# Nanobody variants against a bacterial flavodoxin-like domain-containing protein

The target is a bacterial flavodoxin-like domain-containing protein.

Target sequence: MNKVNIVYYTFTGNTLRMVKAFEKGLQEAGVPFKSYSVVELKNDDEAFDCEILALASPANQTEAIEKEYFQPFMKRNAERFKDKKIYLFGTFGWGTGLYMSHWIKEVEELGAKIVELPMACKGSPNSETKEKLQEIAKKIATM

Starting nanobody (VHH), numbered sequentially along the chain: QVQLVESGGGLVQPGRSLRLSCAASGYNFAILDYAWYRQAPGKQRELVASIDPYGSTKYADSVKGRFTISRDNGKNTVYLQMNSLKPEDTAVYYCNVWKGRYWGQGTQVTVSS

Predicted complex (target, then binder):
Amino acid sequence: MNKVNIVYYTFTGNTLRMVKAFEKGLQEAGVPFKSYSVVELKNDDEAFDCEILALASPANQTEAIEKEYFQPFMKRNAERFKDKKIYLFGTFGWGTGLYMSHWIKEVEELGAKIVELPMACKGSPNSETKEKLQEIAKKIATM
Amino acid sequence: QVQLVESGGGLVQPGRSLRLSCAASGYNFAILDYAWYRQAPGKQRELVASIDPYGSTKYADSVKGRFTISRDNGKNTVYLQMNSLKPEDTAVYYCNVWKGRYWGQGTQVTVSS
Repeated sequence: MNKVNIVYYTFTGNTLRMVKAFEKGLQEAGVPFKSYSVVELKNDDEAFDCEILALASPANQTEAIEKEYFQPFMKRNAERFKDKKIYLFGTFGWGTGLYMSHWIKEVEELGAKIVELPMACKGSPNSETKEKLQEIAKKIATM
Repeated sequence: QVQLVESGGGLVQPGRSLRLSCAASGYNFAILDYAWYRQAPGKQRELVASIDPYGSTKYADSVKGRFTISRDNGKNTVYLQMNSLKPEDTAVYYCNVWKGRYWGQGTQVTVSS
């Protein structure tokens, strides 16, 4: 069983809805987890105190993660991602989700180990997307 | 669940063409790279061609100018157009997504008189 922490940003609530679905999967798997809003996070060490770190950011425009809080979080913790097991998810409003393509490349260049296919959802997650996130969370918790 | 299904292989004479297809399902593949690999008997699997989400391509030197990779994100499909086929192109061809994490079953291409 893996301890899983979540660091997230949400603007319209769509990413938070994905986080809630992911948390439900962790709860059903019975693993310890804690979620941190990157906006309110005071001590990055607490967020990284996990076996698997889930990261949830909406797109900033079409090609990047959220600019004000999440990009600085990634930069100041860059060396912590080497060999770190992570999962990526989030929402986008426009385009095809290419921000996730860029984010995947960035974290791989930092040496992170992405444990499952990232989830990029256009707009609000529907019931199918929420169910997939719950199943991914259970898989991650027990891998 | 992710599925990749290749088709279009077969037996052809040298100098002929084949078009391979890989139908993908179960994920938003528009955000990922596709690749074609091949494996001849007794050899390691080798990269033939790759295409990123922006349409940028890479090719093995042995196929450059003869093979063309393309993608149709509306159909969740990647293609390999193989022209001027040679006996050394004989192999099982595999569709791949995400750096060797997801593979199709393979389709046999045999180039022989």

All structures and changes in binding here are computed, not measured.

## 1. Tyr54→Asp and Trp98→Phe

In the starting design, our first baseline, Tyr54 of CDR2 packs against the target's Leu98 and His102 and hydrogen-bonds to the histidine. Trp98 of CDR3 rests on target Ile114, Glu116, Leu117 and Pro118. With both mutated, predicted affinity is essentially unchanged, and the baseline stays.

Phe98 keeps the same partners. Asp54 retains the hydrogen bond but stops packing against His102, and binder Ile31 loses its backbone hydrogen bond to target Ser101. The mutations could be individually neutral or could offset each other.

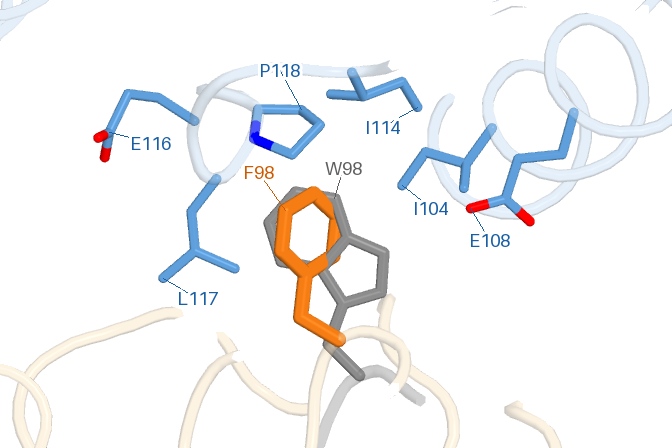
Trp98→Phe near target Ile114, Leu117 and Pro118, with the old side chain gray, the new one orange and target residues blue. Here and below, any dashes link polar atoms that lie close in one sampled model; the text goes by what most predictions agree on, which may be fewer bonds.

## 2. Asn28→Leu and Lys99→Arg

Asn28 in CDR1 hydrogen-bonds to the backbone of target Thr96, while Lys99 in CDR3 packs and forms a salt bridge with target Glu108. This pair is predicted to weaken binding and is dropped.

Leu28 reaches target Ala120, but its side chain cannot hydrogen-bond. Arg99 keeps the salt bridge without the packing. Either loss may outweigh the added contacts nearby with target Leu117 and Met119.

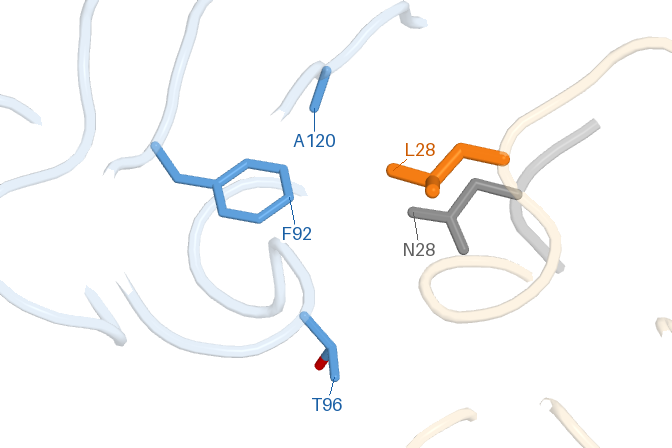
Asn28→Leu beside target Phe92, Thr96 and Ala120.

## 3. Asn28→Tyr and Tyr54→Trp

Aromatic side chains replace Asn28, bonded to the target's Thr96 backbone, and Tyr54, which lies against target Leu98 and His102. Predicted affinity increases, and this variant becomes the baseline.

Tyr28 preserves the hydrogen bond and adds packing on target Phe92 and Thr96. Trp54 gives up the bond to His102 but extends along the target helix to Ser101 and Lys105. Binder Arg101 and Tyr102 also gain a salt bridge and a hydrogen bond, respectively, with target Glu116. Broader packing plausibly helps, though neither mutation can be credited alone.

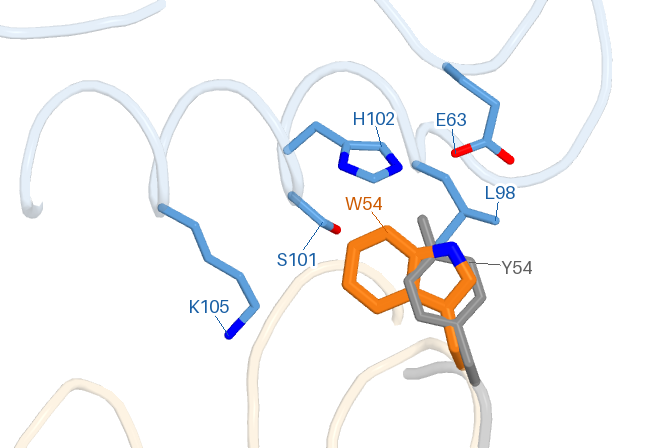
Tyr54→Trp beside target Leu98, Ser101, His102 and Lys105.

## 4. Pro53→Tyr

Pro53 in CDR2 sits against target Ser101. Tyrosine here is expected to hurt badly, so proline stays.

Tyr53 contacts target Leu98, Ser101, His102 and Lys105, while binder Trp54 loses Ser101 and Lys105. The rings seem to compete for the same surface, and removing proline may also loosen the loop.

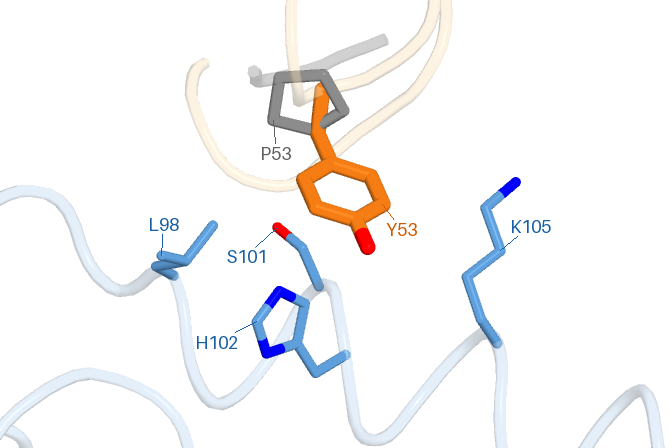
Pro53→Tyr beside target Leu98, Ser101, His102 and Lys105.

## 5. Leu32→Glu

Leu32 in CDR1 only grazes target Ile104 and Leu117. With glutamate, predicted affinity decreases sharply, and the mutation is discarded.

The model finds no reliable binding arrangement. A carboxylate beside these hydrophobic residues would probably shed water without finding a compensating partner.

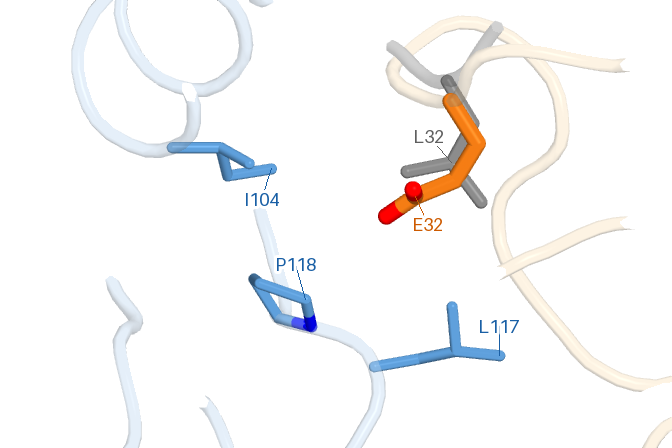
Leu32→Glu near target Ile104, Leu117 and Pro118.

## 6. Tyr102→Met

Tyr102 in CDR3 hydrogen-bonds to target Glu116 and leans on Leu117. The methionine variant scores below the baseline in the predictions and is set aside.

Met102 has no hydroxyl to offer and only brushes Leu117. Binder Arg101 also loses its salt bridge to Glu116, suggesting that tyrosine helps organize this polar cluster.

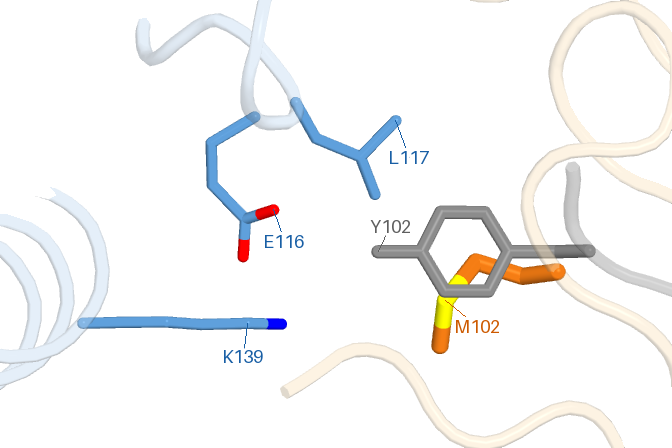
Tyr102→Met near target Glu116, Leu117 and Lys139.

## 7. Pro53→Asn

Binder Pro53, which contacts target Ser101, now becomes a small polar residue. This is predicted to weaken binding greatly, leaving the baseline in place.

The complex cannot be modelled with confidence. Since both tyrosine and the much smaller asparagine fare poorly, proline's backbone constraint may be what matters.

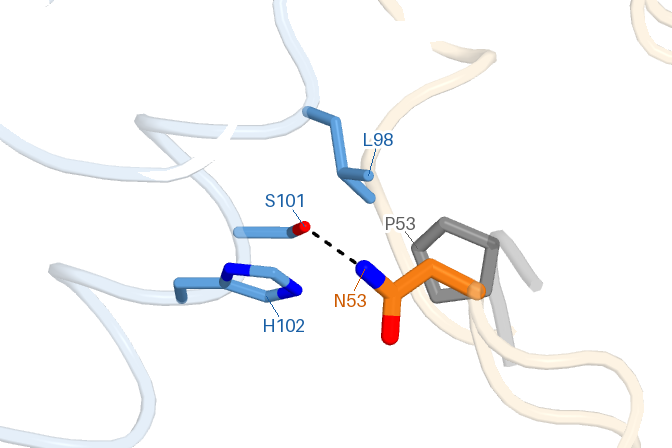
Pro53→Asn near target Leu98, Ser101 and His102.

## 8. Pro53→Ala and Tyr102→Trp

This variant replaces binder Pro53, against target Ser101, and Tyr102, against target Glu116 and Leu117. Predicted affinity decreases steeply, and neither mutation is kept.

No dependable pose emerges. Alanine lacks proline's rigidity and tryptophan lacks tyrosine's hydroxyl, but their effects cannot be separated.

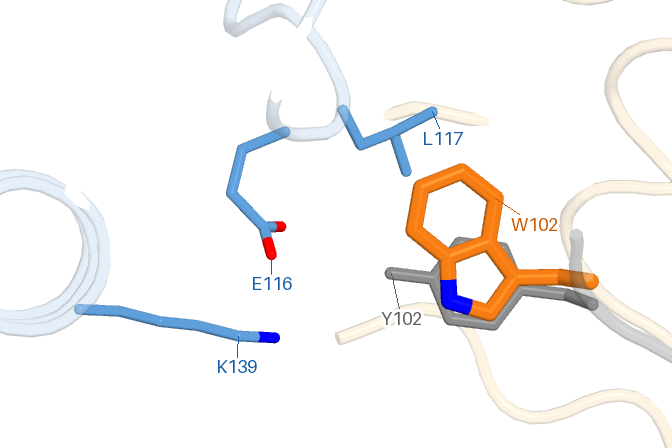
Tyr102→Trp near target Glu116, Leu117 and Lys139.

## 9. Tyr102→Thr

Threonine replaces the binder tyrosine that bonds to target Glu116 and packs against Leu117. The mutation is expected to hurt considerably and is rejected.

Thr102 loses the hydrogen bond and scarcely reaches Leu117, although binder Val2 and Tyr27 make new contacts with that leucine. A hydroxyl alone appears insufficient: tyrosine's ring probably supplies both reach and packing.

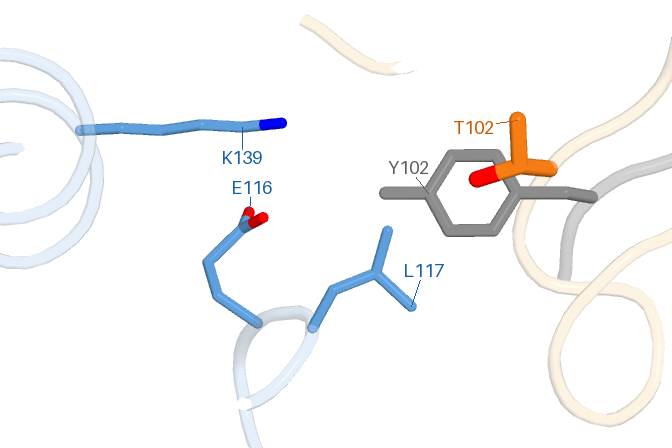
Tyr102→Thr near target Glu116, Leu117 and Lys139.

## 10. Trp98→Val and Tyr102→Asn

In this baseline, binder Trp98 covers target Ile104, Ile114, Leu117 and Pro118, while Tyr102 engages Glu116 and Leu117. Shrinking both puts the variant far below the baseline in predicted score, so both rings remain.

Its placement on the target is uncertain. Losing so much aromatic surface around Leu117 is a plausible cause, though either mutation might suffice.

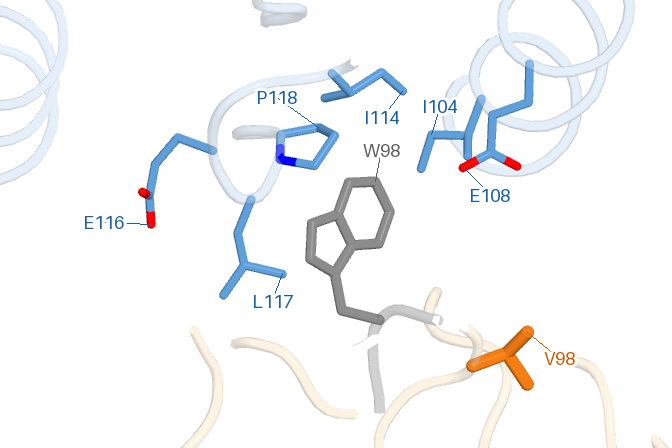
Trp98→Val near target Ile104, Ile114, Leu117 and Pro118, with the variant overlaid on the earlier design's pose.

## 11. Tyr28→Phe and Leu32→Gly

Binder Tyr28 packs against target Phe92 and Thr96 and bonds to the latter's backbone; Leu32 lightly touches target Ile104 and Leu117. Together the mutations are predicted to weaken binding severely, and the baseline holds.

No convincing complex is modelled. Phenylalanine removes a hydroxyl, while glycine removes a hydrophobic side chain and may make CDR1 more flexible. Either could contribute.

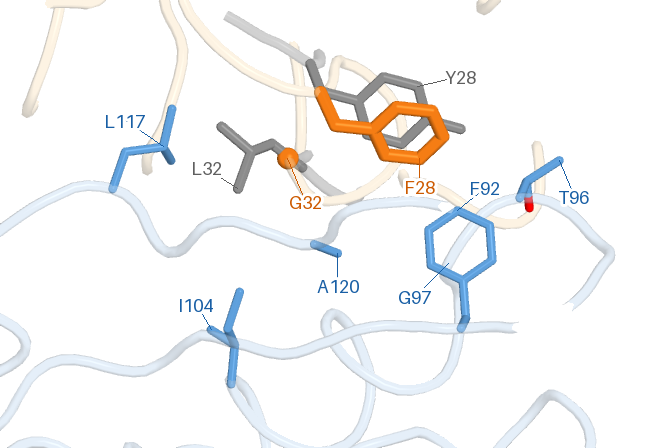
Tyr28→Phe and Leu32→Gly near target Phe92, Thr96, Ile104 and Leu117.

## 12. Trp98→Arg

Binder Trp98 lies on target Ile104, Ile114, Leu117 and Pro118. Arginine brings a large decrease in predicted affinity and is not retained.

The model settles on no trustworthy pose. Although target Glu108 and Glu116 are nearby, the immediate surface is hydrophobic and probably suits a charged group poorly.

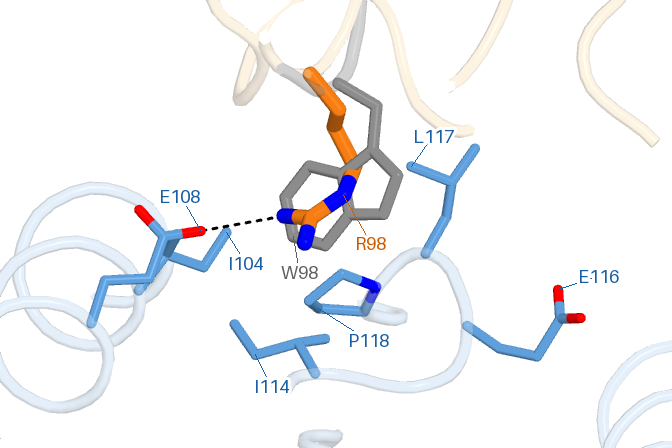
Trp98→Arg near target Ile104, Glu108, Ile114, Glu116, Leu117 and Pro118.

## 13. Trp98→Phe

The same tryptophan, on target Ile104, Ile114, Leu117 and Pro118, now becomes phenylalanine with no accompanying mutation. This is predicted to strengthen binding, and Phe98 enters the baseline.

It keeps Ile114, Leu117 and Pro118 and exchanges Ile104 for Glu116. The smaller ring may fit more comfortably while staying hydrophobic, but the contacts alone do not explain the gain.

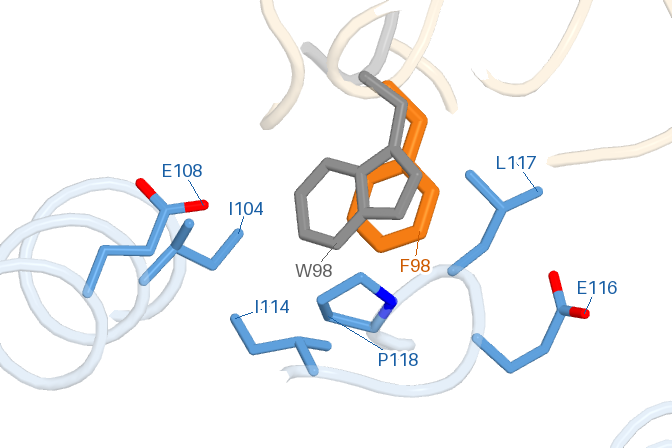
Trp98→Phe near target Ile104, Ile114, Glu116, Leu117 and Pro118.

## 14. Trp54→Asp

Binder Trp54 spans target Leu98, Ser101, His102 and Lys105. With aspartate, predicted affinity decreases, so tryptophan stays.

Asp54 packs only against Leu98 and hydrogen-bonds to His102. Binder Asp52 gains a salt bridge with Lys105, while Ile31 loses its backbone bond to Ser101. The new polar contacts apparently cannot replace a broad ring. A similar cost may have masked the benefit of Phe98 in variant 1, although that baseline differed.

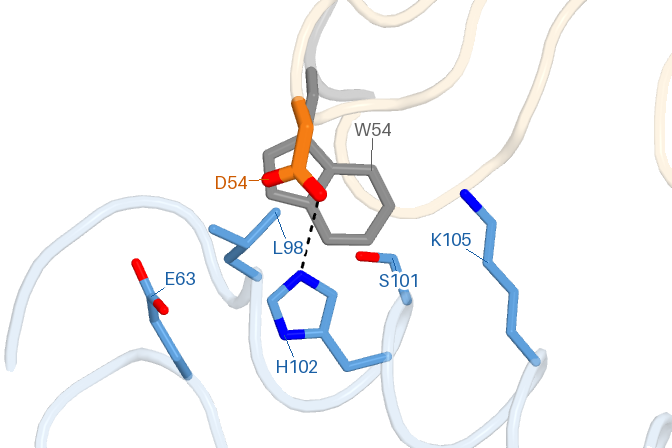
Trp54→Asp beside target Leu98, Ser101, His102 and Lys105.

## 15. Lys99→Tyr

Binder Lys99 forms a salt bridge with target Glu108. Tyrosine is expected to hurt and is not carried forward.

Tyr99 packs against the glutamate but cannot complement its charge, the likely cost. Elsewhere, binder Tyr27 gains contact with target Pro118, while Tyr28 loses target Phe92.

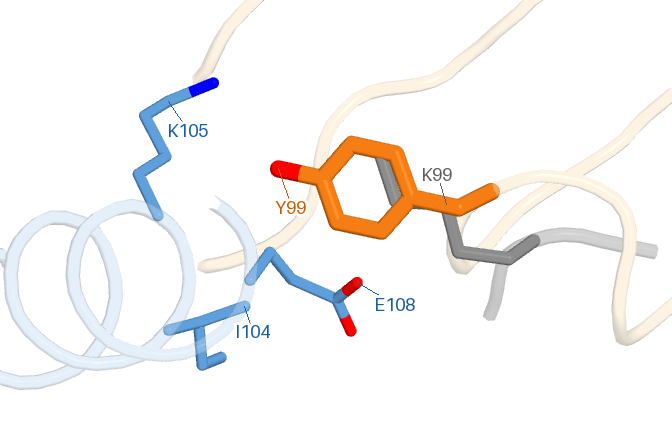
Lys99→Tyr near target Ile104, Lys105 and Glu108.

## 16. Leu32→Phe

Binder Leu32 makes only glancing contact with target Ile104, Leu117 and Pro118. The phenylalanine variant scores above the baseline in the predictions and replaces it.

Phe32 packs against these same residues. Its larger ring likely fills space that leucine left open, consistent with glutamate's poor showing on this hydrophobic patch.

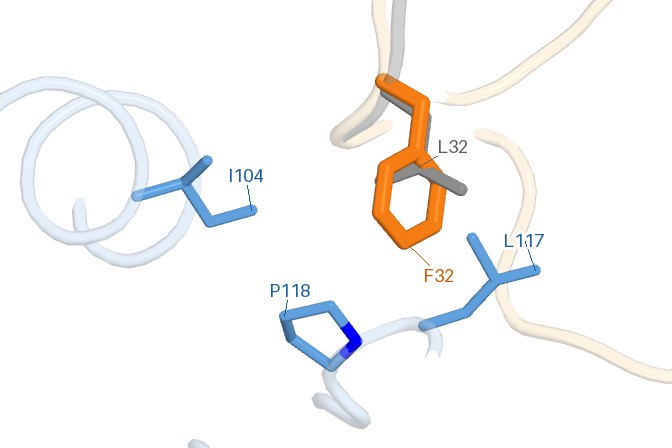
Leu32→Phe near target Ile104, Leu117 and Pro118.

## 17. Gly26→Asn

Gly26 in CDR1 just skims target Lys132. Asparagine is predicted to weaken binding substantially, so glycine stays.

Asn26 makes no consistent target contact. Binder Tyr28 loses its packing and hydrogen bond with target Thr96, and Tyr102 loses a hydrogen bond to target Lys139. Glycine may permit a loop shape that positions other residues.

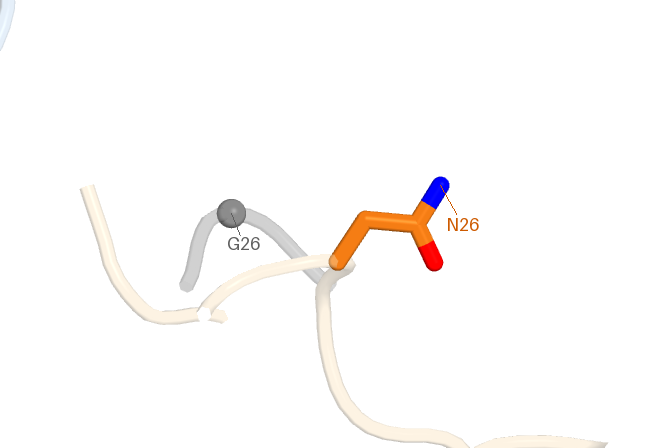
Gly26→Asn, with the old binder overlaid on the new pose and no target residue close enough to draw.

## The final design

Variant 16 is the best overall, carrying Asn28→Tyr, Leu32→Phe, Tyr54→Trp and Trp98→Phe. Its predicted affinity is far above that of the starting design, and its interface is modelled with confidence.

Final sequence: QVQLVESGGGLVQPGRSLRLSCAASGYYFAIFDYAWYRQAPGKQRELVASIDPWGSTKYADSVKGRFTISRDNGKNTVYLQMNSLKPEDTAVYYCNVFKGRYWGQGTQVTVSS

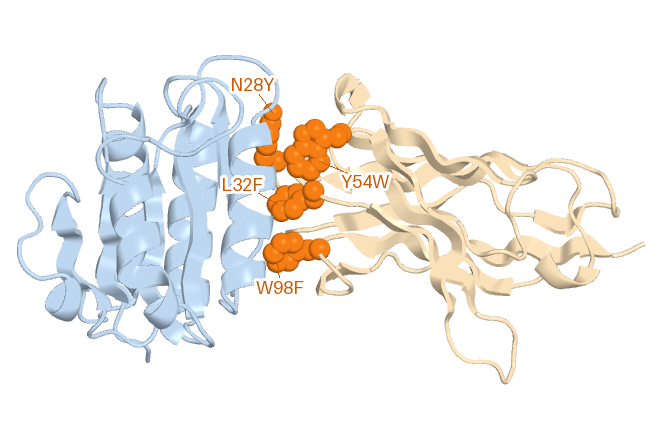
The final complex, with the target pale blue, the binder pale orange and side chains that differ from the start as orange spheres.

## What this target wants from a binder

The predictions favor aromatic coverage of the hydrophobic patch formed by target Ile104, Ile114, Leu117 and Pro118. Phenylalanine suits binder positions 32 and 98, improving on a smaller residue at the former and a larger one at the latter. Binder Val2, Tyr27 and Tyr102 also surround Leu117.

Along the target helix, the models favor a broad ring such as binder Trp54, with Ile31 packing on target Gly97 and Met100 and bonding through its backbone to Ser101. Binder Tyr28 combines packing on target Phe92, Thr96 and Ala120 with a backbone-directed hydrogen bond, though its benefit is never isolated.

Polar contacts complete the modelled interface. Binder Lys99 pairs with target Glu108, Asp33 with Lys105, and Arg101 with Glu116; of these, only position 99 is varied, and it appears to want a positive charge. Binder position 102 favors tyrosine, whose long side chain hydrogen-bonds to target Glu116 and Lys139.

The predictions argue against putting charge on the hydrophobic patch, giving up the rings at binder positions 54 and 102, or replacing Gly26 and Pro53, which probably shape their loops despite touching little of the target.